Designing a minibinder for an HTH gntR-type domain

The target is an HTH gntR-type domain-containing protein from Actinocatenispora.

Target sequence: MCVAMLSGMEIRHGGPVPVWKQVADDIARRIKAGEFHKDDAIPSQTAMRQEYGIAIMTARRVIRDLQERELVYTVTGRGSYVRG

Starting binder: SREEQDARELIEYAEILYYIVEQKLGAEQRERVERAIRAVMASGLSQREKAQRIYRIFASSHRKLAKVLPPDSYELKMLLLILQAIRQMIRRA

Here is the predicted structure of the unmutated complex.
């Protein structure tokens, strides 16, 4: 409950949409809304865990989804960044 | 609680597995895996026993996927990391 308030969204558990998809869609919305500029870092896996209250491997799946959508790129050892 | 957090994590990991299995092995295989996991989660087993059973289901799925995917694929790497996370969960339980 209180974890969803940190992100400004409410994650729905046990429904038809996977948690990783809900979080990926929220971060995509934030990118599209201009919260992050080209080459800005998106939240790290640890930050996603804190902000959204999700498991660390869920955060990794989120990053993969954003990469597949061509919204971010990952620099090994540094993080994931908005693709211009 | 710790047990509630672990159960949520197992469900989150299962959602990832369902997606991979459906994409690579088909809907029938995903339905079988989903039924097995849901039965474990609904059982009267302890949280440690649930995690042990879930671990074995993920390991079996990984072996099946390894027959049709390259060893360096994202899917196999992700599943190996999830297996490690579940093993650590079992050790803590």
């Amino acid at each position: 409950m209180c974890v969803a308030m940190l992100s400004g969204m409410e994650i729905r558990h046990g429904g038809p949409v996977p948690v990783w998809k809900q979080v990926a869609d929220d971060i995509a919305r934030r990118i599209k809304a201009g919260e992050f500029h080209k080459d800005d870092a998106i939240p790290s896996q640890t930050a996603m865990r804190q902000e959204y209250g999700i498991a660390i491997m869920t955060a990794r799946r989120v990053i993969r989804d954003l990469q597949e959508r061509e919204l971010v790129y990952t620099v090994t050892g540094r993080g994931s960044y908005v693709r211009g | 609680s710790r047990e509630e957090q672990d159960a949520r994590e197992l469900i989150e990991y299962a959602e990832i597995l369902y997606y991979i299995v459906e994409q690579k092995l088909g809907a029938e295989q995903r339905e079988r895996v989903e039924r097995a996991i849901r039965a474990v989660m609904a059982s009267g087993l302890s949280q440690r026993e649930k995690a042990q059973r879930i671990y074995r289901i993920f390991a079996s799925s990984h072996r099946k996927l390894a027959k049709v995917l390259p060893p360096d694929s994202y899917e196999l790497k992700m599943l190996l990391l999830i297996l490690q996370a579940i093993r650590q969960m079992i050790r803590r339980a």

Every structure and binding change here is a computer prediction, not a measurement.

Problem: In the starting binder, our first baseline, E12 on helix 1 packs against target V19 and I54 and hydrogen-bonds to T58 and the A55 backbone. What does E12->W do?

Solution: It brings a large predicted loss, with no reliable binding pose. Tryptophan probably crowds the site and cannot replace glutamate's hydrogen bonds.

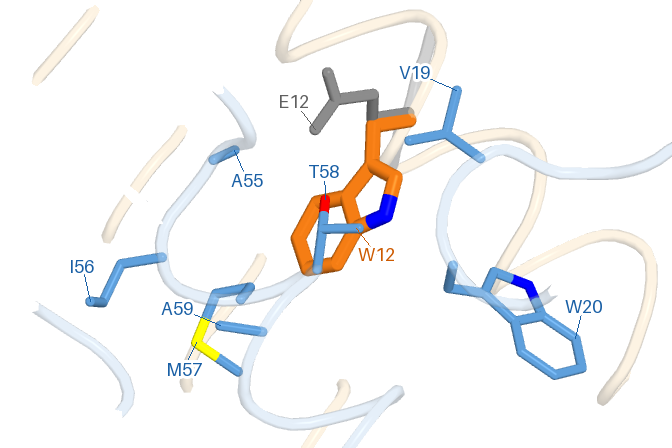
E12->W overlaid on the baseline pose near target V19, A55 and T58, with the old side chain gray, the new one orange and target residues blue. These views use one predicted model apiece and draw its polar contacts as dashes; the text goes by what most predictions agree on, which may be fewer bonds.

Problem: Binder Y13 rests on target A55 and M57. On helix 4, M78 touches target M57, R60 and R61, and L81 touches M57 and R60. How does Y13->A + M78->Y + L81->I fare?

Solution: It scores far below the baseline. Y78 hydrogen-bonds to the target backbone, but A13 only grazes M57, and I81 hardly reaches R60. Thinner packing around M57 may be responsible, though no substitution is isolated.

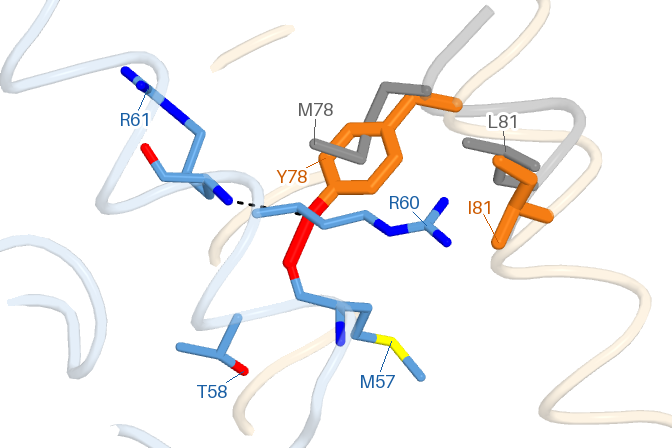
M78->Y and L81->I beside target M57, R60 and R61.

Problem: Binder Y19, on helix 1, lies against target W20 and R61. What happens with Y19->Q?

Solution: It is predicted to be tolerated, and the baseline stays. Glutamine still packs on W20 and hydrogen-bonds to R61, which may compensate for the missing ring.

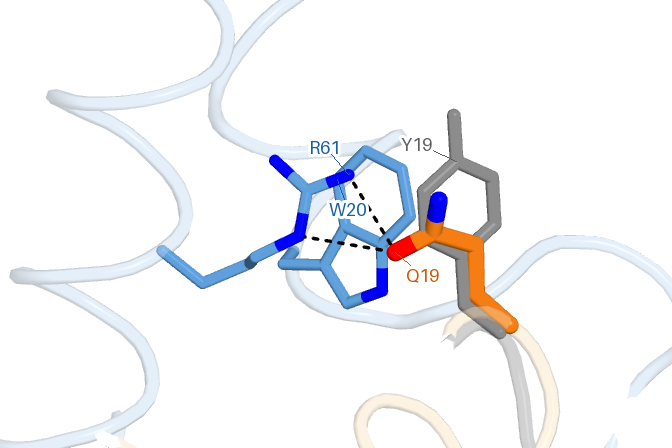
Y19->Q with target W20 and R61.

Problem: Binder E75, on helix 4, has no lasting contact with the target. Does E75->D matter?

Solution: The predicted effect is positive, and D75 joins the baseline. Aspartate makes no steady contact either, so the contacts leave this gain unexplained.

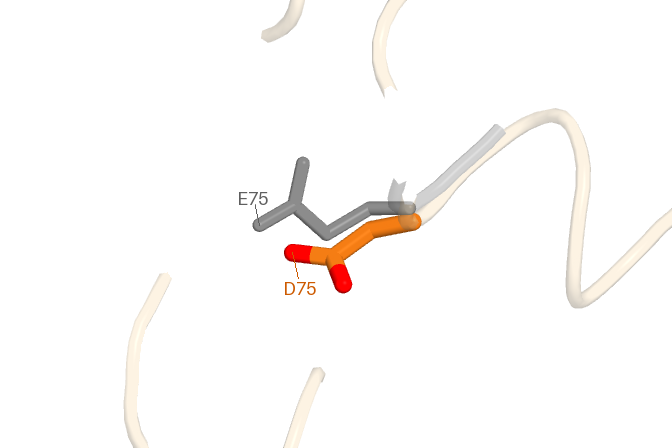
E75->D, with no target residue close enough to draw.

Problem: Binder E15, on helix 1, packs on target P18 and hydrogen-bonds to the V19 backbone. Binder Y19 touches W20, and M78 touches M57, R60 and R61. What about E15->F + Y19->L + M78->R?

Solution: The trio is predicted to be severely damaging, and no dependable pose emerges. Phenylalanine cannot accept the backbone hydrogen bond, and R78 would face target arginines. Either could contribute, as could L19.

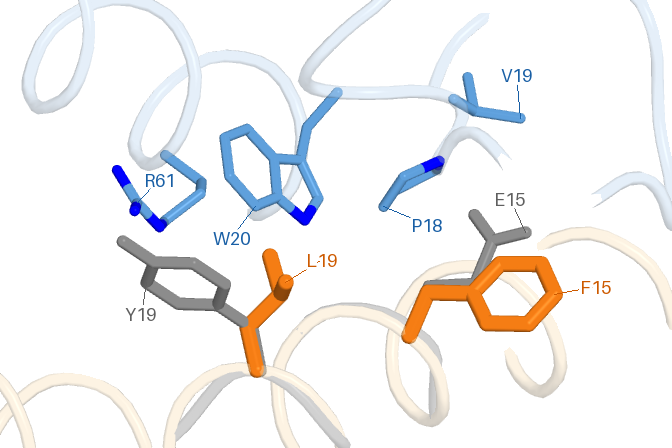
E15->F and Y19->L overlaid on the baseline pose near target P18, V19, W20 and R61.

Problem: Binder Y19 leans on target W20. How does Y19->I compare?

Solution: It scores below the baseline. Isoleucine still touches W20, but unlike tyrosine and glutamine it has no polar tip, which may suit the nearby target R61 less well.

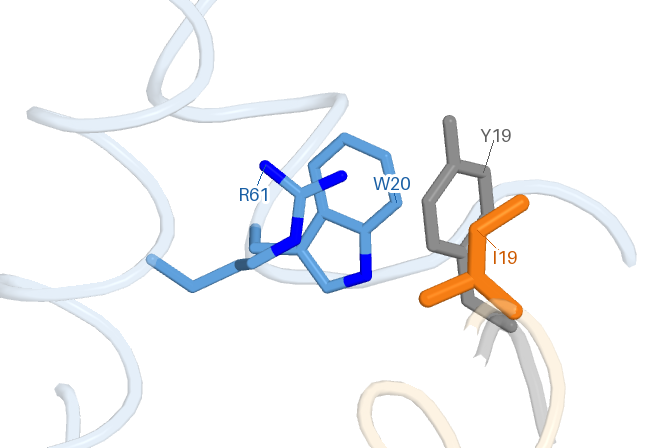
Y19->I beside target W20 and R61.

Problem: Binder Y74, on helix 4, packs against target R64. What follows from Y74->F?

Solution: The prediction is essentially unchanged, so Y74 stays. Phenylalanine keeps the R64 contact, suggesting that the hydroxyl adds little.

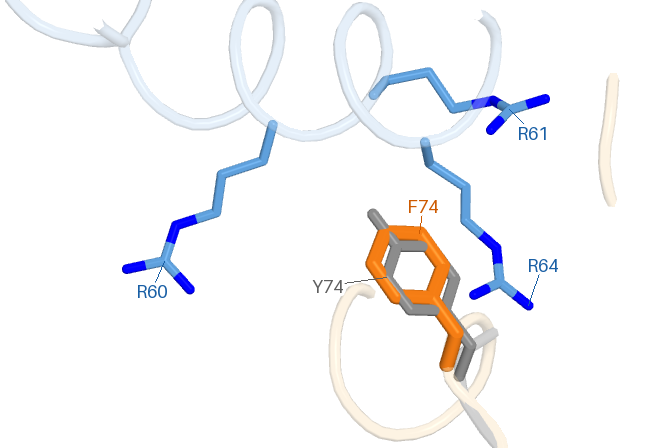
Y74->F with target R60, R61 and R64.

Problem: On helix 1, binder E9 touches target A55, Y13 touches A55 and M57, and E15 meets P18 and the V19 backbone. What does E9->R + Y13->H + E15->R do?

Solution: The predicted loss is large, and the binder has no convincing placement. Turning two acids into arginines plausibly clashes with this arginine-rich target surface, although the histidine could also matter.

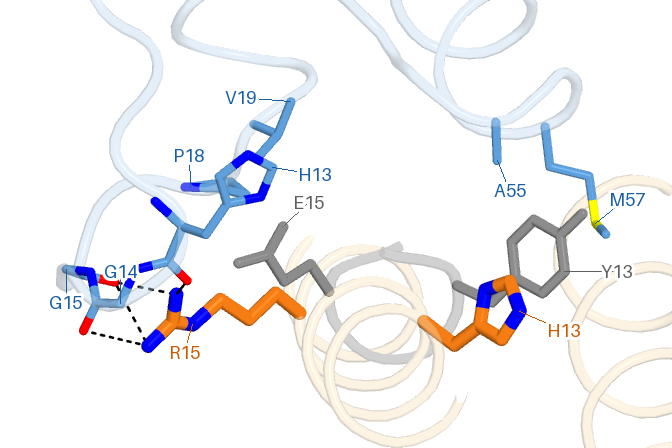
E15->R and Y13->H near target P18, V19, A55 and M57.

Problem: Binder Y19 sits against target W20. How does Y19->K fare?

Solution: It scores far below the baseline, without a trustworthy pose. Lysine would put positive charge near target K21 and R61, so repulsion is a likely cause.

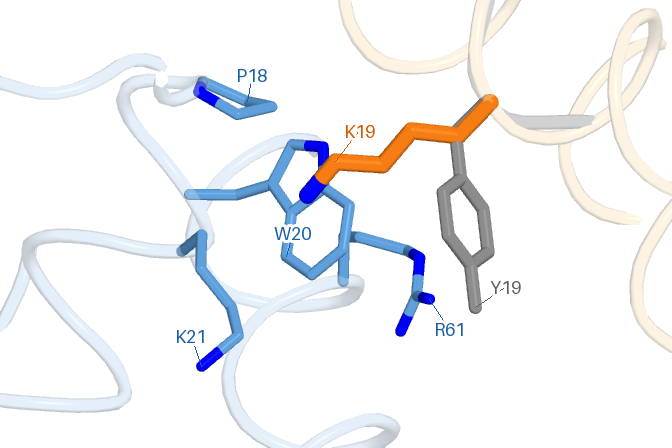
Y19->K overlaid on the baseline pose near target W20, K21 and R61.

Problem: Binder E15 contacts target P18 and V19, Y74 contacts R64, and M78 contacts M57, R60 and R61. What comes of E15->K + Y74->L + M78->E?

Solution: The predicted effect is strongly negative, and the pose becomes uncertain. The variant loses a hydrogen-bond acceptor and a ring, and puts charge beside the hydrophobic target M57. These effects cannot be separated.

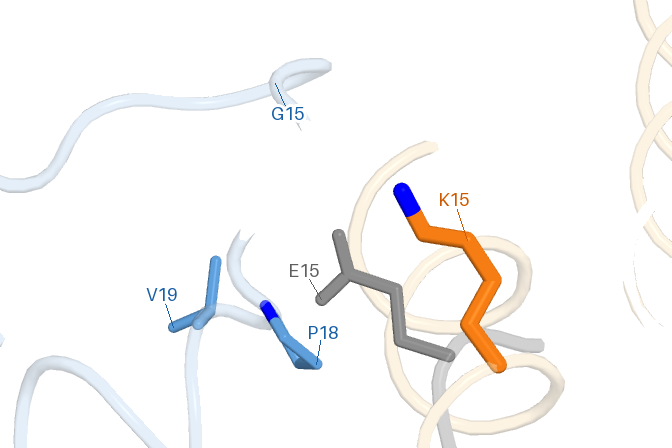
E15->K overlaid on the baseline pose near target G15, P18 and V19.

Problem: Binder E15 packs on target P18 and bonds to the V19 backbone. What does E15->D change?

Solution: It gives a predicted gain, and D15 enters the baseline. Both contacts survive. Binder R8, I11 and E12 gain contacts with target H13, while M78 loses R61. The shorter acid may draw helix 1 closer to the target's H13 loop.

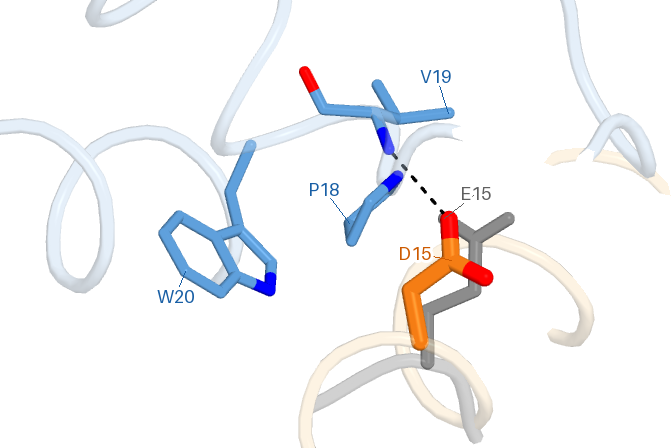
E15->D with target P18, V19 and W20.

Problem: Binder I16, on helix 1, packs against target R61. What is the effect of I16->V?

Solution: It is predicted to be highly damaging. Valine still touches R61, and binder Y74 even gains a hydrogen bond to the R60 backbone. The contacts don't explain the drop, though losing a methyl group might leave a gap.

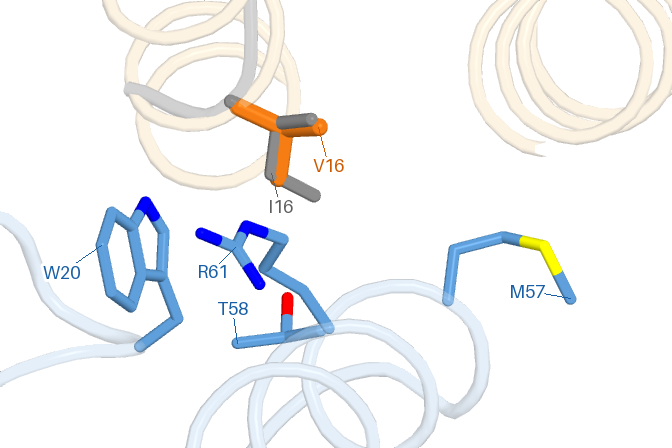
I16->V among target W20, M57, T58 and R61.

Problem: Binder R38, on helix 2, just brushes target G14 and G15. Does R38->K make a difference?

Solution: The variant scores about level with the baseline and is not kept. Lysine makes no lasting contact, so that light touch seems dispensable.

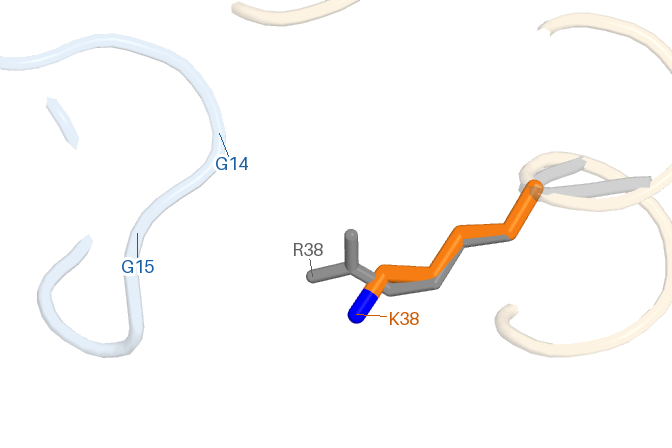
R38->K near target G14 and G15.

Problem: Binder E12 hydrogen-bonds to target H13, T58 and the A55 backbone. Binder D15 meets P18 and V19, and Y19 meets W20 and R61. How about E12->Y + D15->I + Y19->D?

Solution: A large predicted loss follows, with no credible pose. Removing both hydrogen-bonding acids is a plausible cause, echoing the E12->W step, but D19 may contribute too.

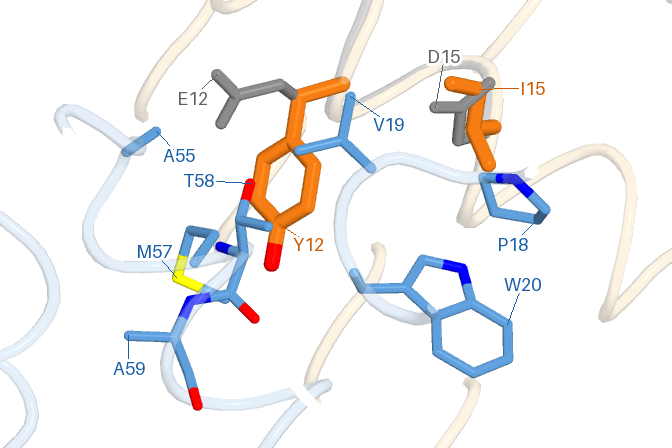
E12->Y and D15->I overlaid on the baseline pose near target P18, V19, A55 and T58.

Problem: Binder Y13 packs on target A55 and M57, Y74 on R64, and M78 on M57 and R60. What does Y13->F + Y74->F + M78->L do?

Solution: The combination is predicted to be advantageous and becomes the baseline. Both rings keep their partners, L78 also reaches R61, and binder L81 gains packing on R60. A snugger hydrophobic fit around M57 is plausible. Y74->F alone was neutral earlier, but no single substitution can be credited.

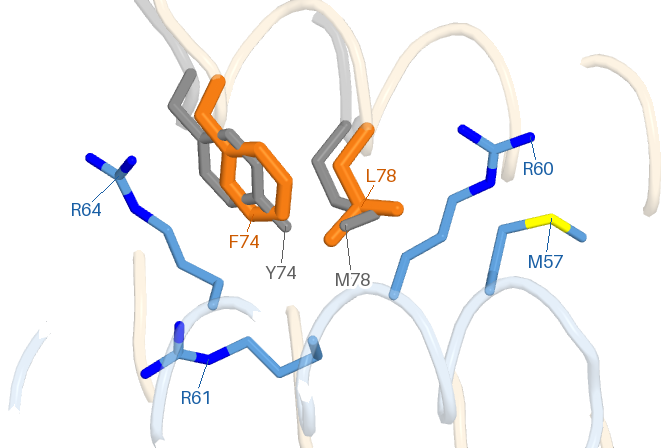
M78->L and Y74->F with target M57, R60, R61 and R64.

Problem: Binder K77, on helix 4, makes no steady target contact. What happens with K77->T?

Solution: It scores far below the baseline. Threonine makes no steady contact either, yet the pose shifts: binder I11 leaves target H13, E12 loses its hydrogen bond there, and D15 loses its bond to V19. The cause is unclear, though threonine's low helix propensity may play a part.

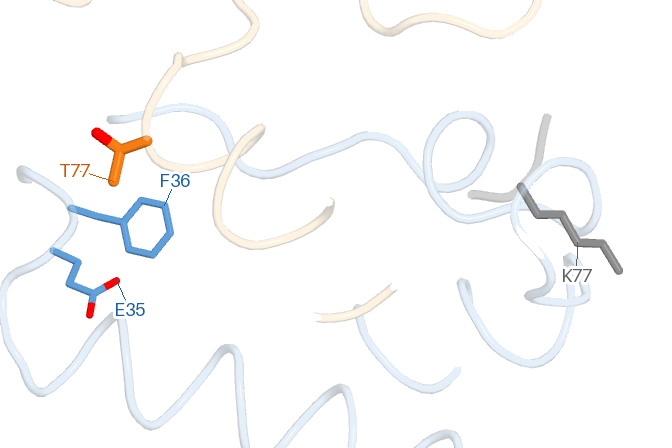
K77->T near target E35 and F36, with the old binder overlaid on the new pose.

Problem: Binder E31, on helix 2, has no regular partner on the target. How does E31->A fare?

Solution: The predicted effect is neutral, and E31 stays. Alanine also stays clear of the target, which probably explains the indifference.

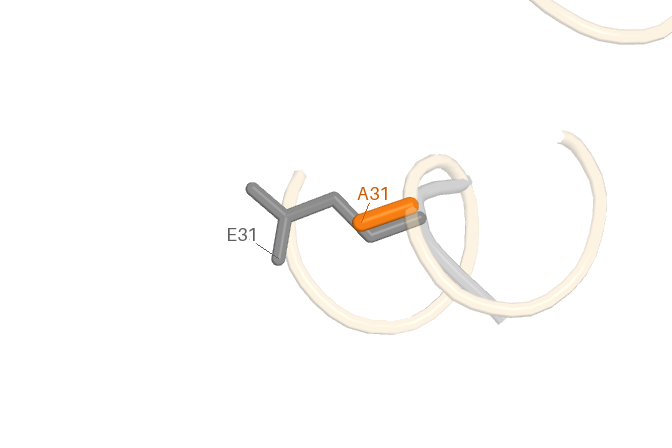
E31->A, with no target residue near enough to draw.

The best design carries Y13->F + E15->D + Y74->F + E75->D + M78->L. It scores far above the start, with a confidently predicted interface.

Final binder: SREEQDARELIEFADILYYIVEQKLGAEQRERVERAIRAVMASGLSQREKAQRIYRIFASSHRKLAKVLPPDSFDLKLLLLILQAIRQMIRRA

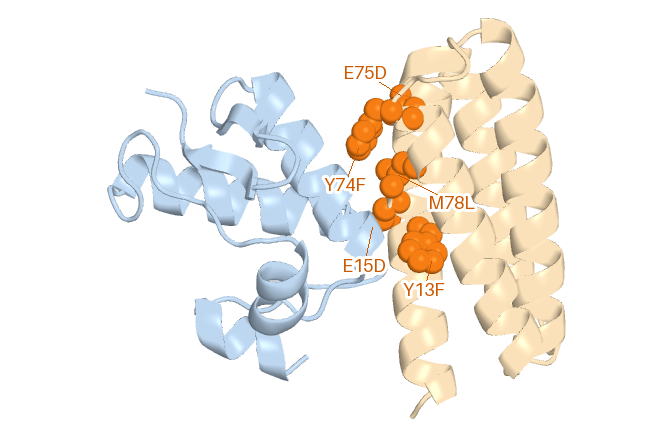
The final complex, with the target pale blue, the binder pale orange and side chains that differ from the start as orange spheres.

The predictions favor a binder that grips this target with helices 1 and 4. Helix 1 supplies two acids: E12 for target H13, T58 and the A55 backbone, and the short D15 for the V19 backbone. Binder R8 and I11 add packing on target H13.

Hydrophobic F13, L78, L81 and I82 surround target M57, while I16 rests on R61 and a ring at binder position 74 covers R64. Binder position 19, facing target W20 and R61, does best with an uncharged, polar-tipped tyrosine or glutamine.

The predictions argue against a bulky ring at binder position 12, valine at 16, and isoleucine or lysine at 19. Added positive charge along the interface also looks risky, though mostly from combined substitutions. Finally, residues without steady contacts can matter: aspartate is favored over glutamate at binder position 75, and lysine over threonine at 77.